# Side-chain replacements in a minibinder against GTPase Obg

The target is the Obg domain of the GTPase Obg from Mycoplasmoides gallisepticum. The site consists of a short strand and the loops around it.

Target sequence: MQFIDRCQIKLIAGNGGDGIIAWRREAHYDKGGPAGGSGGKGGNIILVADHNQSTLLSLKYSKIIRASNGDNGKPDLSSGQNGMDKYVKVPIGTTVYDEQTNEVIVDLIRDKQEYIICHGGKGGRGNAAFKSSTLRAPNLYELGDEGEEKTVRLELKYL

Starting minibinder, 81 residues: GIHIEEELVYEEVRGGKVYRLFHLLITTTDASGRETLSAEYALEMTTPKGRRRLLRMPVALDERPDIPELFEELRVTLEER

Structure prediction before any mutation:
């Protein structure tokens, strides 16, 4: 049984989905109000300390871990679905370092302790979200934000 | 596929944020190889920490808005919640 007490991984949270432009269709009216929905949030990457994990072996060979993106907004005021969070299990006693600065980001010392290591990007607003603005017409949309990306070093402490 | 030609038409630093307004000329090629042409204005805001937000506004190909007025309208809209 191989025991691995340190590894380096790249973590990529999901991007937010884009908002869209859509208009309400009314059979009885000439006016259509804005109806474009907002994009969903990108998924986070969450580290979880787990007493069933005794080594970093499974993570050593993963190299890159990604969460899913949020979906784009939809017509009829419908939001895009949020991306799914990605949970990464580590042994209790794992210290997480920023690979570039060599500074400690977090110590995961308790069973079921969670830490959001990379935040997913915010979804972009659809045109419906701008209805209360001072625009001539809300004929515009916002793109989703990029998720966070980090390269980290994990070290398992013995104490 | 999509090809975008962008032209920076306005730039301003305000409150530590960098705002850039682009005119986008967008060529879209469908599966049959047909091209369509469309235009947008895009307002990009970049915070000091590098976070970017981007609004896109479709316009007619021959639309010629007053650029300072358009910038202020979009900036206010981007800042609202």
């Amino acid at each position: 049984m191989q025991f691995i007490d340190r590894c380096q991984i790249k973590l990529i949270a999901g991007n937010g989905g884009d908002g869209i432009i859509a208009w309400r269709r009314e059979a009885h009216y000439d006016k259509g109000g804005p109806a474009g929905g907002s994009g969903g949030k990108g998924g986070n990457i969450i580290l979880v300390a787990d007493h069933n994990q005794s080594t970093l072996l499974s993570l050593k060979y993963s190299k890159i871990i990604r969460a899913s993106n949020g979906d784009n907004g939809k017509p009829d005021l419908s939001s895009g679905q949020n991306g799914m969070d990605k949970y990464v299990k580590v042994p209790i006693g794992t210290t997480v370092y920023d690979e570039q600065t060599n500074e400690v980001i977090v110590d995961l010392i308790r069973d079921k302790q969670e830490y959001i290591i990379c935040h997913g990007g915010k979804g972009g607003r659809g045109n419906a979200a701008f209805k209360s603005s001072t625009l001539r017409a809300p004929n515009l949309y916002e793109l989703g934000d990029e998720g966070e990306e980090k390269t980290v070093r994990l070290e398992l402490k013995y104490l | 596929g999509i090809h975008i030609e962008e032209e920076l038409v306005y730039e301003e630093v305000r409150g530590g944020k960098v705002y850039r307004l682009f005119h986008l000329l967008i060529t879209t090629t469908d599966a049959s190889g047909r091209e369509t042409l469309s235009a947008e204005y895009a307002l990009e805001m970049t915070t000091p920490k590098g976070r970017r937000r981007l609004l896109r506004m479709p316009v007619a190909l021959d639309e010629r808005p007053d650029i300072p007025e358009l910038f202020e309208e979009l900036r206010v809209t981007l800042e609202e919640r």

In the starting complex, the binder's fourth strand pairs with the target segment from Leu140 to Leu143, while its helix lies against target Arg125, Phe130 and Leu140. All complexes here are modelled, and the outcomes drawn from them are predictions, not measurements.

Each candidate makes one replacement in the binder and is compared with the reference, the best design so far. A replacement is carried forward only if it ranks better.

## 1. Glu63→Leu

Glu63 sits in a binder loop and has no lasting contact with the target. With leucine there, the candidate ranks worse. Leu63 does not engage the target either, so contacts do not explain the result. A hydrophobic side chain may simply suit this loop less well than a charged one.

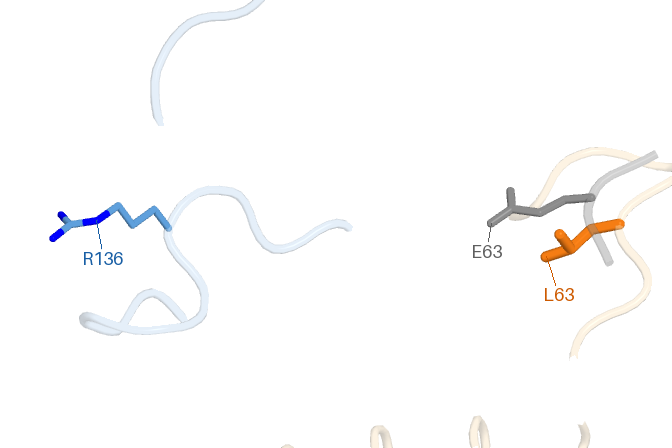
Glu63→Leu near target Arg136, with the old side chain in gray, the new one in orange and target residues in blue. Each close-up shows one of several predicted models, with close polar atoms joined by dashes; the text goes by what most predictions agree on, which may be fewer bonds.

## 2. Met57→Tyr

Met57, on the fourth strand, rests against target Leu140. The replacement is predicted to impair binding. Tyrosine still meets Leu140, so the cost may come from fitting a rigid ring with a polar hydroxyl where flexible methionine was.

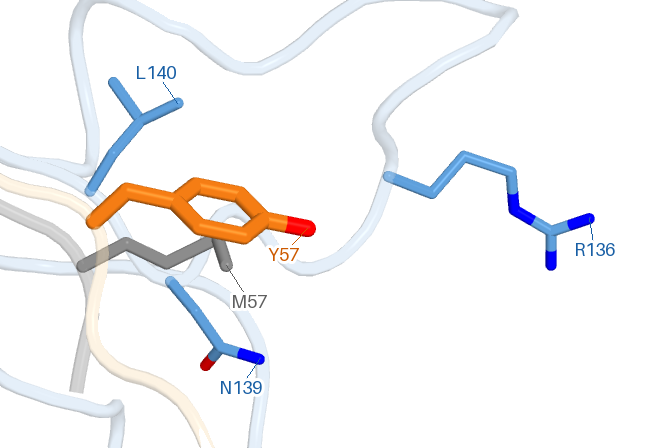
Met57→Tyr with target Arg136, Asn139 and Leu140.

## 3. Glu40→Val

Glu40, on the third strand, just grazes target Tyr141. Predicted affinity is lower with valine. The light contact disappears, and binder Pro58 no longer lies against target Asn139. A short, nonpolar side chain probably lacks the reach and hydrogen-bonding ability to engage the tyrosine.

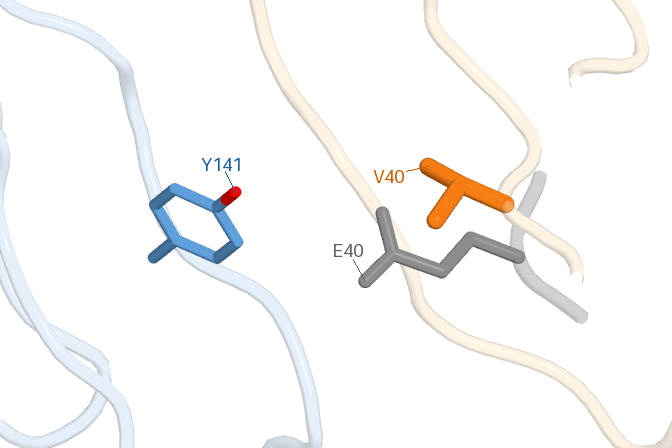
Glu40→Val with target Tyr141.

## 4. Arg81→Tyr

Arg81, the binder's last residue, brushes target Arg125. The candidate ranks about the same, so arginine stays. Tyr81 forms a hydrogen bond to Arg125 involving the backbone, but a bond at a possibly mobile chain end may be worth little.

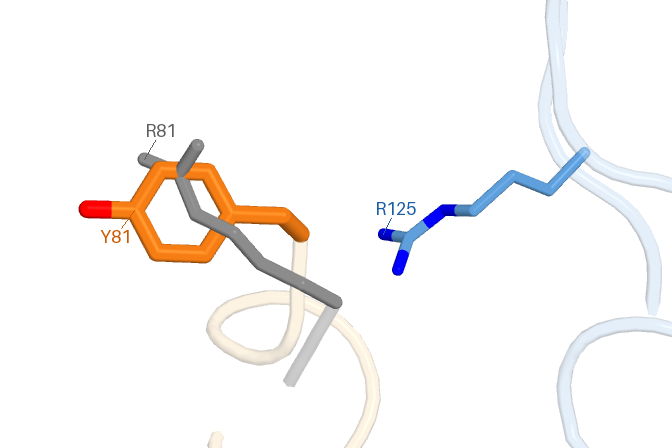
Arg81→Tyr with target Arg125.

## 5. Arg51→Lys

Arg51, on the fourth strand, forms a salt bridge with target Asp145. By the model, the lysine candidate is more likely to bind, and it becomes the reference. Lys51 keeps the positive charge but has no stable partner on the target, which leaves the gain unexplained by contacts. A salt bridge in a model does not prove that a residue is the best choice.

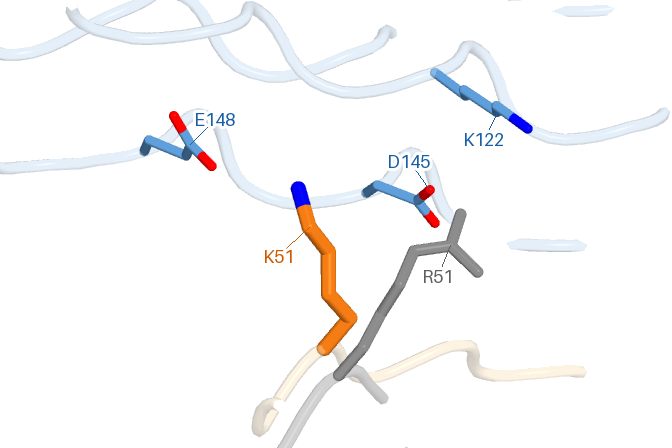
Arg51→Lys with target Lys122, Asp145 and Glu148.

## 6. Leu74→Ile

Leu74, in the helix, makes glancing contact with target Leu140. Isoleucine is expected to reduce affinity. It loses that contact, and its branching close to the backbone is generally less favorable in a helix. Either effect could contribute.

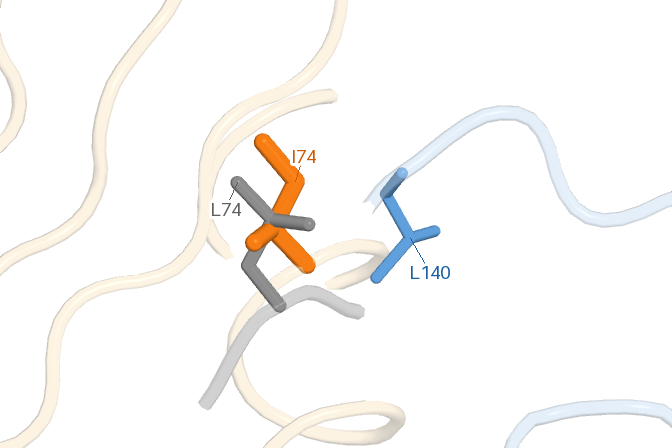
Leu74→Ile with target Leu140.

## 7. Arg52→Tyr

Arg52, on the fourth strand, only just reaches target Asp145. This candidate ranks worse than the reference. Tyrosine keeps the same faint contact, so the cause is unclear. Its bulky ring may sit poorly beside this acidic target loop.

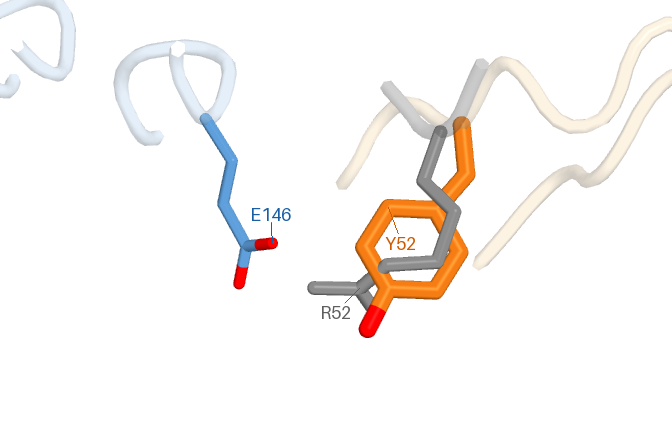
Arg52→Tyr with target Glu146.

## 8. Pro58→Ala

Pro58, on the fourth strand, lies against target Ile21 and Asn139 and has a hydrogen bond to Asn139 involving the backbone. Predicted affinity is higher with alanine, which joins Lys51 in the reference.

Ala58 bonds to Asn139 backbone to backbone. Unlike proline, alanine has an amide hydrogen to donate, which probably lets the strand pairing extend. Elsewhere, binder Glu40 now meets and hydrogen-bonds to target Tyr141, and binder Met57 reaches target Arg136, although binder Leu55 loses touch with target Glu142.

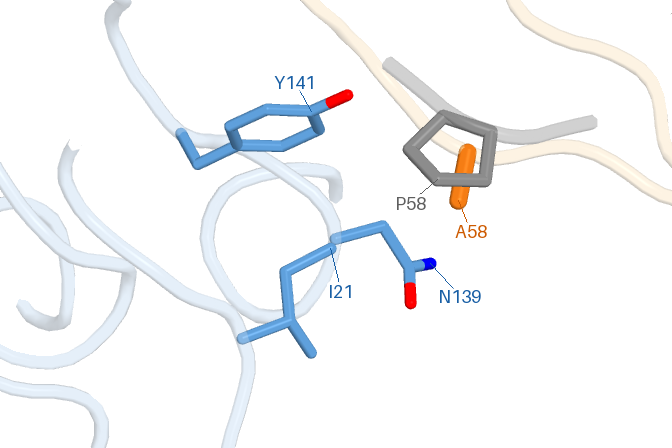
Pro58→Ala with target Ile21, Asn139 and Tyr141.

## 9. Leu54→Val

Leu54, on the fourth strand, pairs its backbone with that of target Leu143 and also leans on that residue. The replacement is predicted to improve binding and is carried forward. Valine keeps these interactions, and neighboring Leu55 regains its contact with target Glu142. Valine's preference for strands may steady the paired segment.

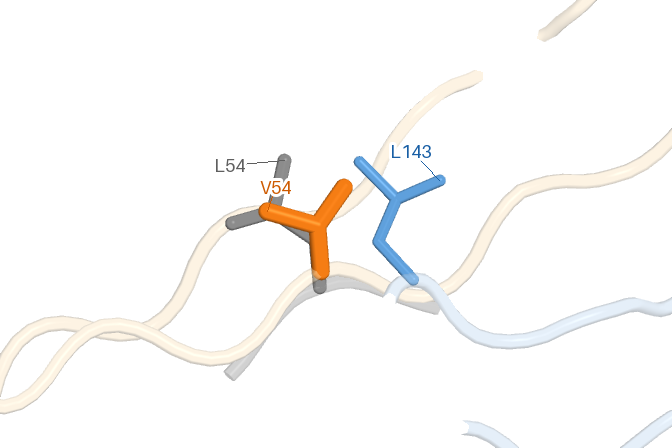
Leu54→Val with target Leu143.

## 10. Met57→Leu

In the current reference, Met57 lies against target Arg136 and Leu140. Leucine leaves predicted affinity essentially unchanged and is not adopted. It keeps those partners and adds target Asn139, while binder Leu55 also reaches Leu140. Methionine apparently fills this space well enough already.

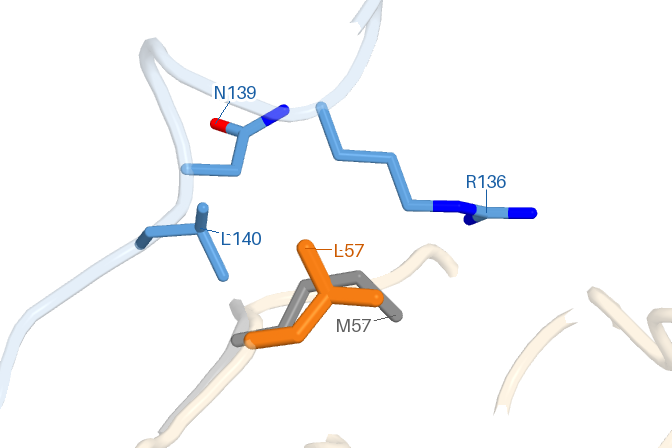
Met57→Leu with target Arg136, Asn139 and Leu140.

## 11. Leu70→Pro

Leu70 extends from the helix to rest on target Arg136. With proline, the design is far less likely to bind, by the model. The Arg136 contact is lost, and although binder Arg53 is no longer close to the like-charged target Arg125, any relief is outweighed. Proline cannot donate a helical hydrogen bond, so it probably distorts the helix as well.

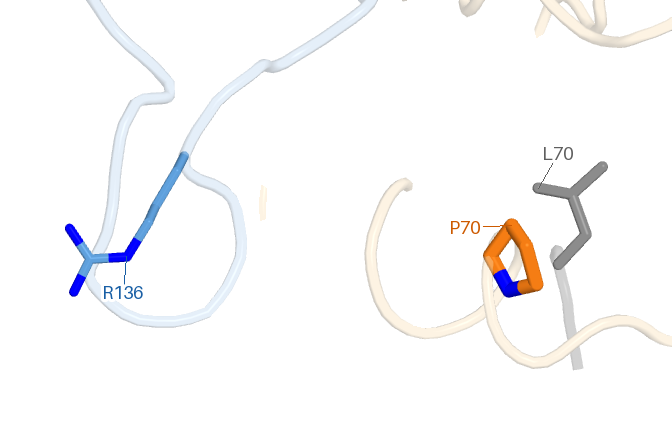
Leu70→Pro with target Arg136.

## 12. Met57→Phe

Phenylalanine replaces the strand methionine that contacts target Arg136 and Leu140. The ranking hardly moves, and Met57 remains. Phe57 keeps Leu140 and trades Arg136 for Asn139, while binder Leu55 gains contact with Leu140. Since a ring is tolerated, tyrosine's hydroxyl may have been the problem in candidate 2, though that comparison used an earlier reference.

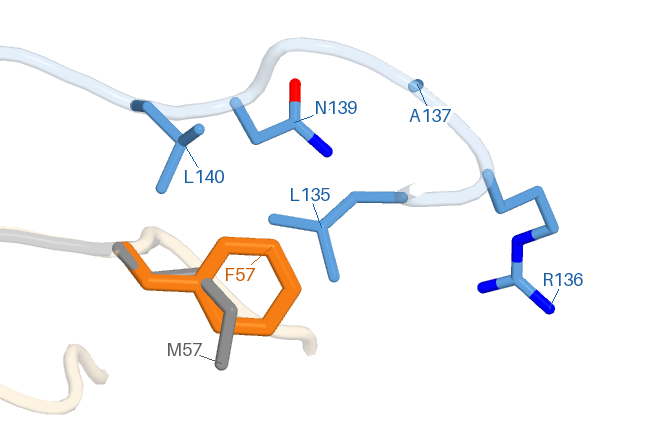
Met57→Phe with target Leu135, Arg136, Ala137, Asn139 and Leu140.

## 13. Leu74→Met

Helix residue Leu74 still only skims target Leu140. The methionine candidate is about as likely to bind, by the model, so leucine stays. Met74 has no persistent target contact, and binder Leu55 shifts from target Glu142 to Leu140. Methionine and isoleucine both lose the light contact, which suggests that isoleucine's penalty comes from its shape in the helix.

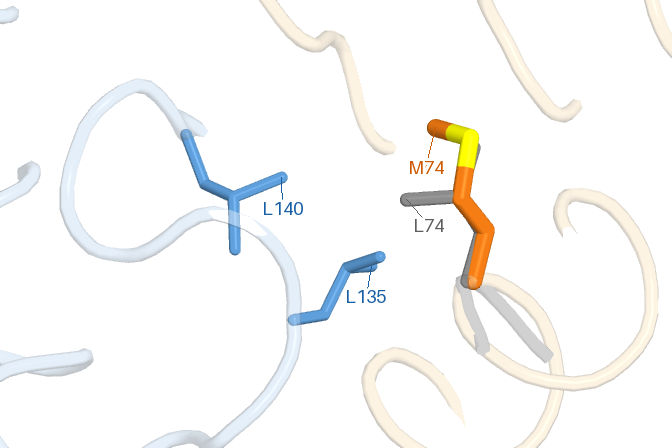
Leu74→Met with target Leu135 and Leu140.

## 14. Thr77→Ile

Thr77, in the helix, sits against target Phe130 and has a hydrogen bond to target Arg125 involving the backbone. No clear change in affinity is predicted, and the reference stands. Isoleucine preserves these interactions and reaches target Leu140, but binder Leu55 parts from target Glu142. The gain and loss may cancel.

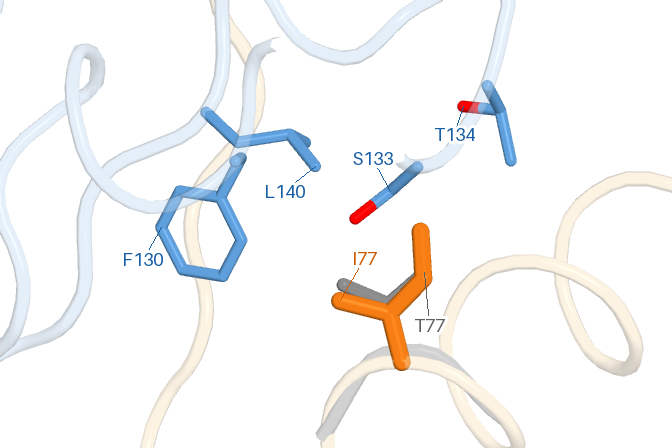
Thr77→Ile with target Phe130, Ser133, Thr134 and Leu140.

## 15. Arg52→Leu

In this reference, strand residue Arg52 forms a salt bridge with target Glu146. Leucine ranks about level with it and is not kept. The bridge gives way to a faint contact with target Asp145, and binder Arg56 loses a hydrogen bond to target Tyr141. The charge thus seems dispensable, so its loss alone is unlikely to explain candidate 7.

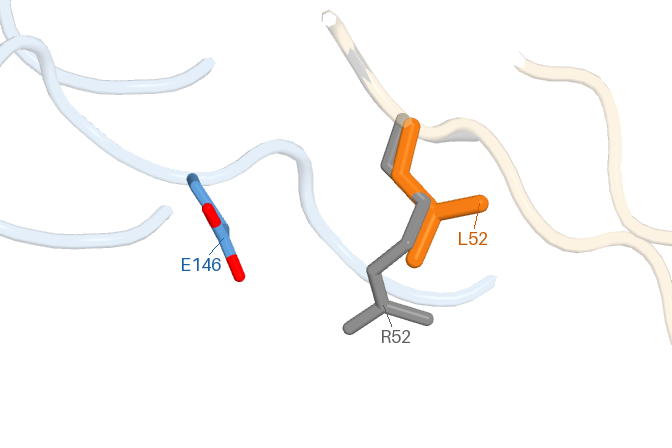
Arg52→Leu with target Glu146.

## 16. Val54→Thr

Val54 holds target Leu143 through backbone pairing and side-chain contact. Threonine is expected to leave affinity much as it is, so valine remains. The same interactions persist, and both residues branch next to the backbone. That strand-friendly shape may matter more here than being fully nonpolar.

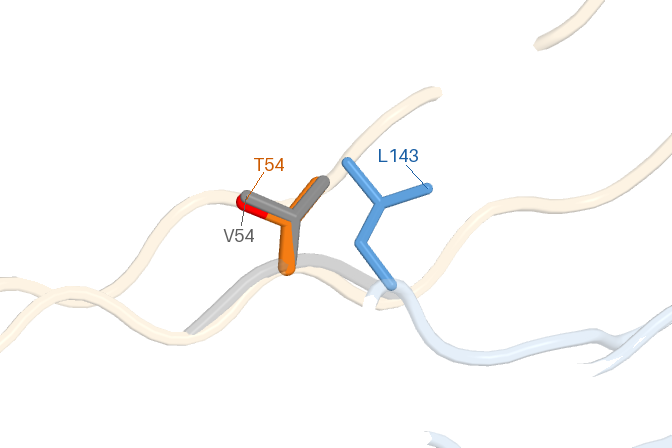
Val54→Thr with target Leu143.

## 17. Glu63→Gln

Loop residue Glu63 now lightly brushes target Arg136. Predicted affinity is similar with glutamine, and the reference is unchanged. Gln63 has no regular target contact. Taken with the leucine result, this suggests that the position prefers a polar residue but does not need a charge.

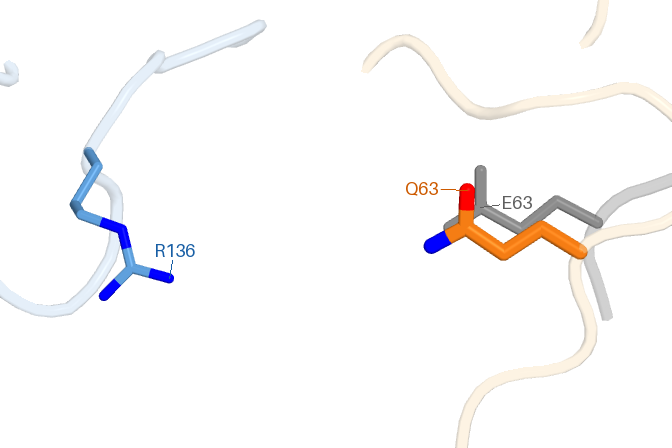
Glu63→Gln with target Arg136.

## The resulting design

The best design is candidate 9, carrying Arg51→Lys + Leu54→Val + Pro58→Ala. It ranks far better than the start, and its interface is predicted with confidence.

Final sequence: GIHIEEELVYEEVRGGKVYRLFHLLITTTDASGRETLSAEYALEMTTPKGKRRVLRMAVALDERPDIPELFEELRVTLEER

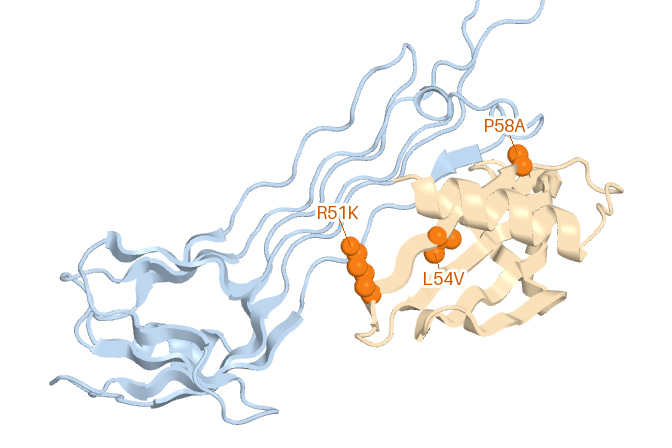
The final complex, with the target in pale blue, the binder in pale orange and the side chains that differ from the start as orange spheres.

## What this target wants from a binder

The predictions favor a binder strand that pairs its backbone with target Leu143, Tyr141 and Asn139 through positions 54, 56 and 58. Valine or threonine suits position 54, and alanine is preferred to proline at 58. Between them, Leu55 covers target Phe130, while position 57 meets target Leu140 with a nonpolar side chain: methionine, leucine or phenylalanine.

Around this core, binder Glu40 hydrogen-bonds to target Tyr141, and binder Leu70 rests on target Arg136. Threonine or isoleucine at 77 serves against target Phe130. Binder Arg53 and Glu73 form salt bridges with target Glu142 and Arg136, respectively, though no candidate tests their value. At the margins, the model prefers lysine to arginine at 51, a polar residue at 63, and leucine or methionine at 74.

The predictions argue most strongly against proline at helix position 70. They also disfavor tyrosine at 52 or 57, valine at 40, leucine at 63 and isoleucine at 74. Overall, they appear to favor residues that suit the local strand or helix more than residues that merely add contacts.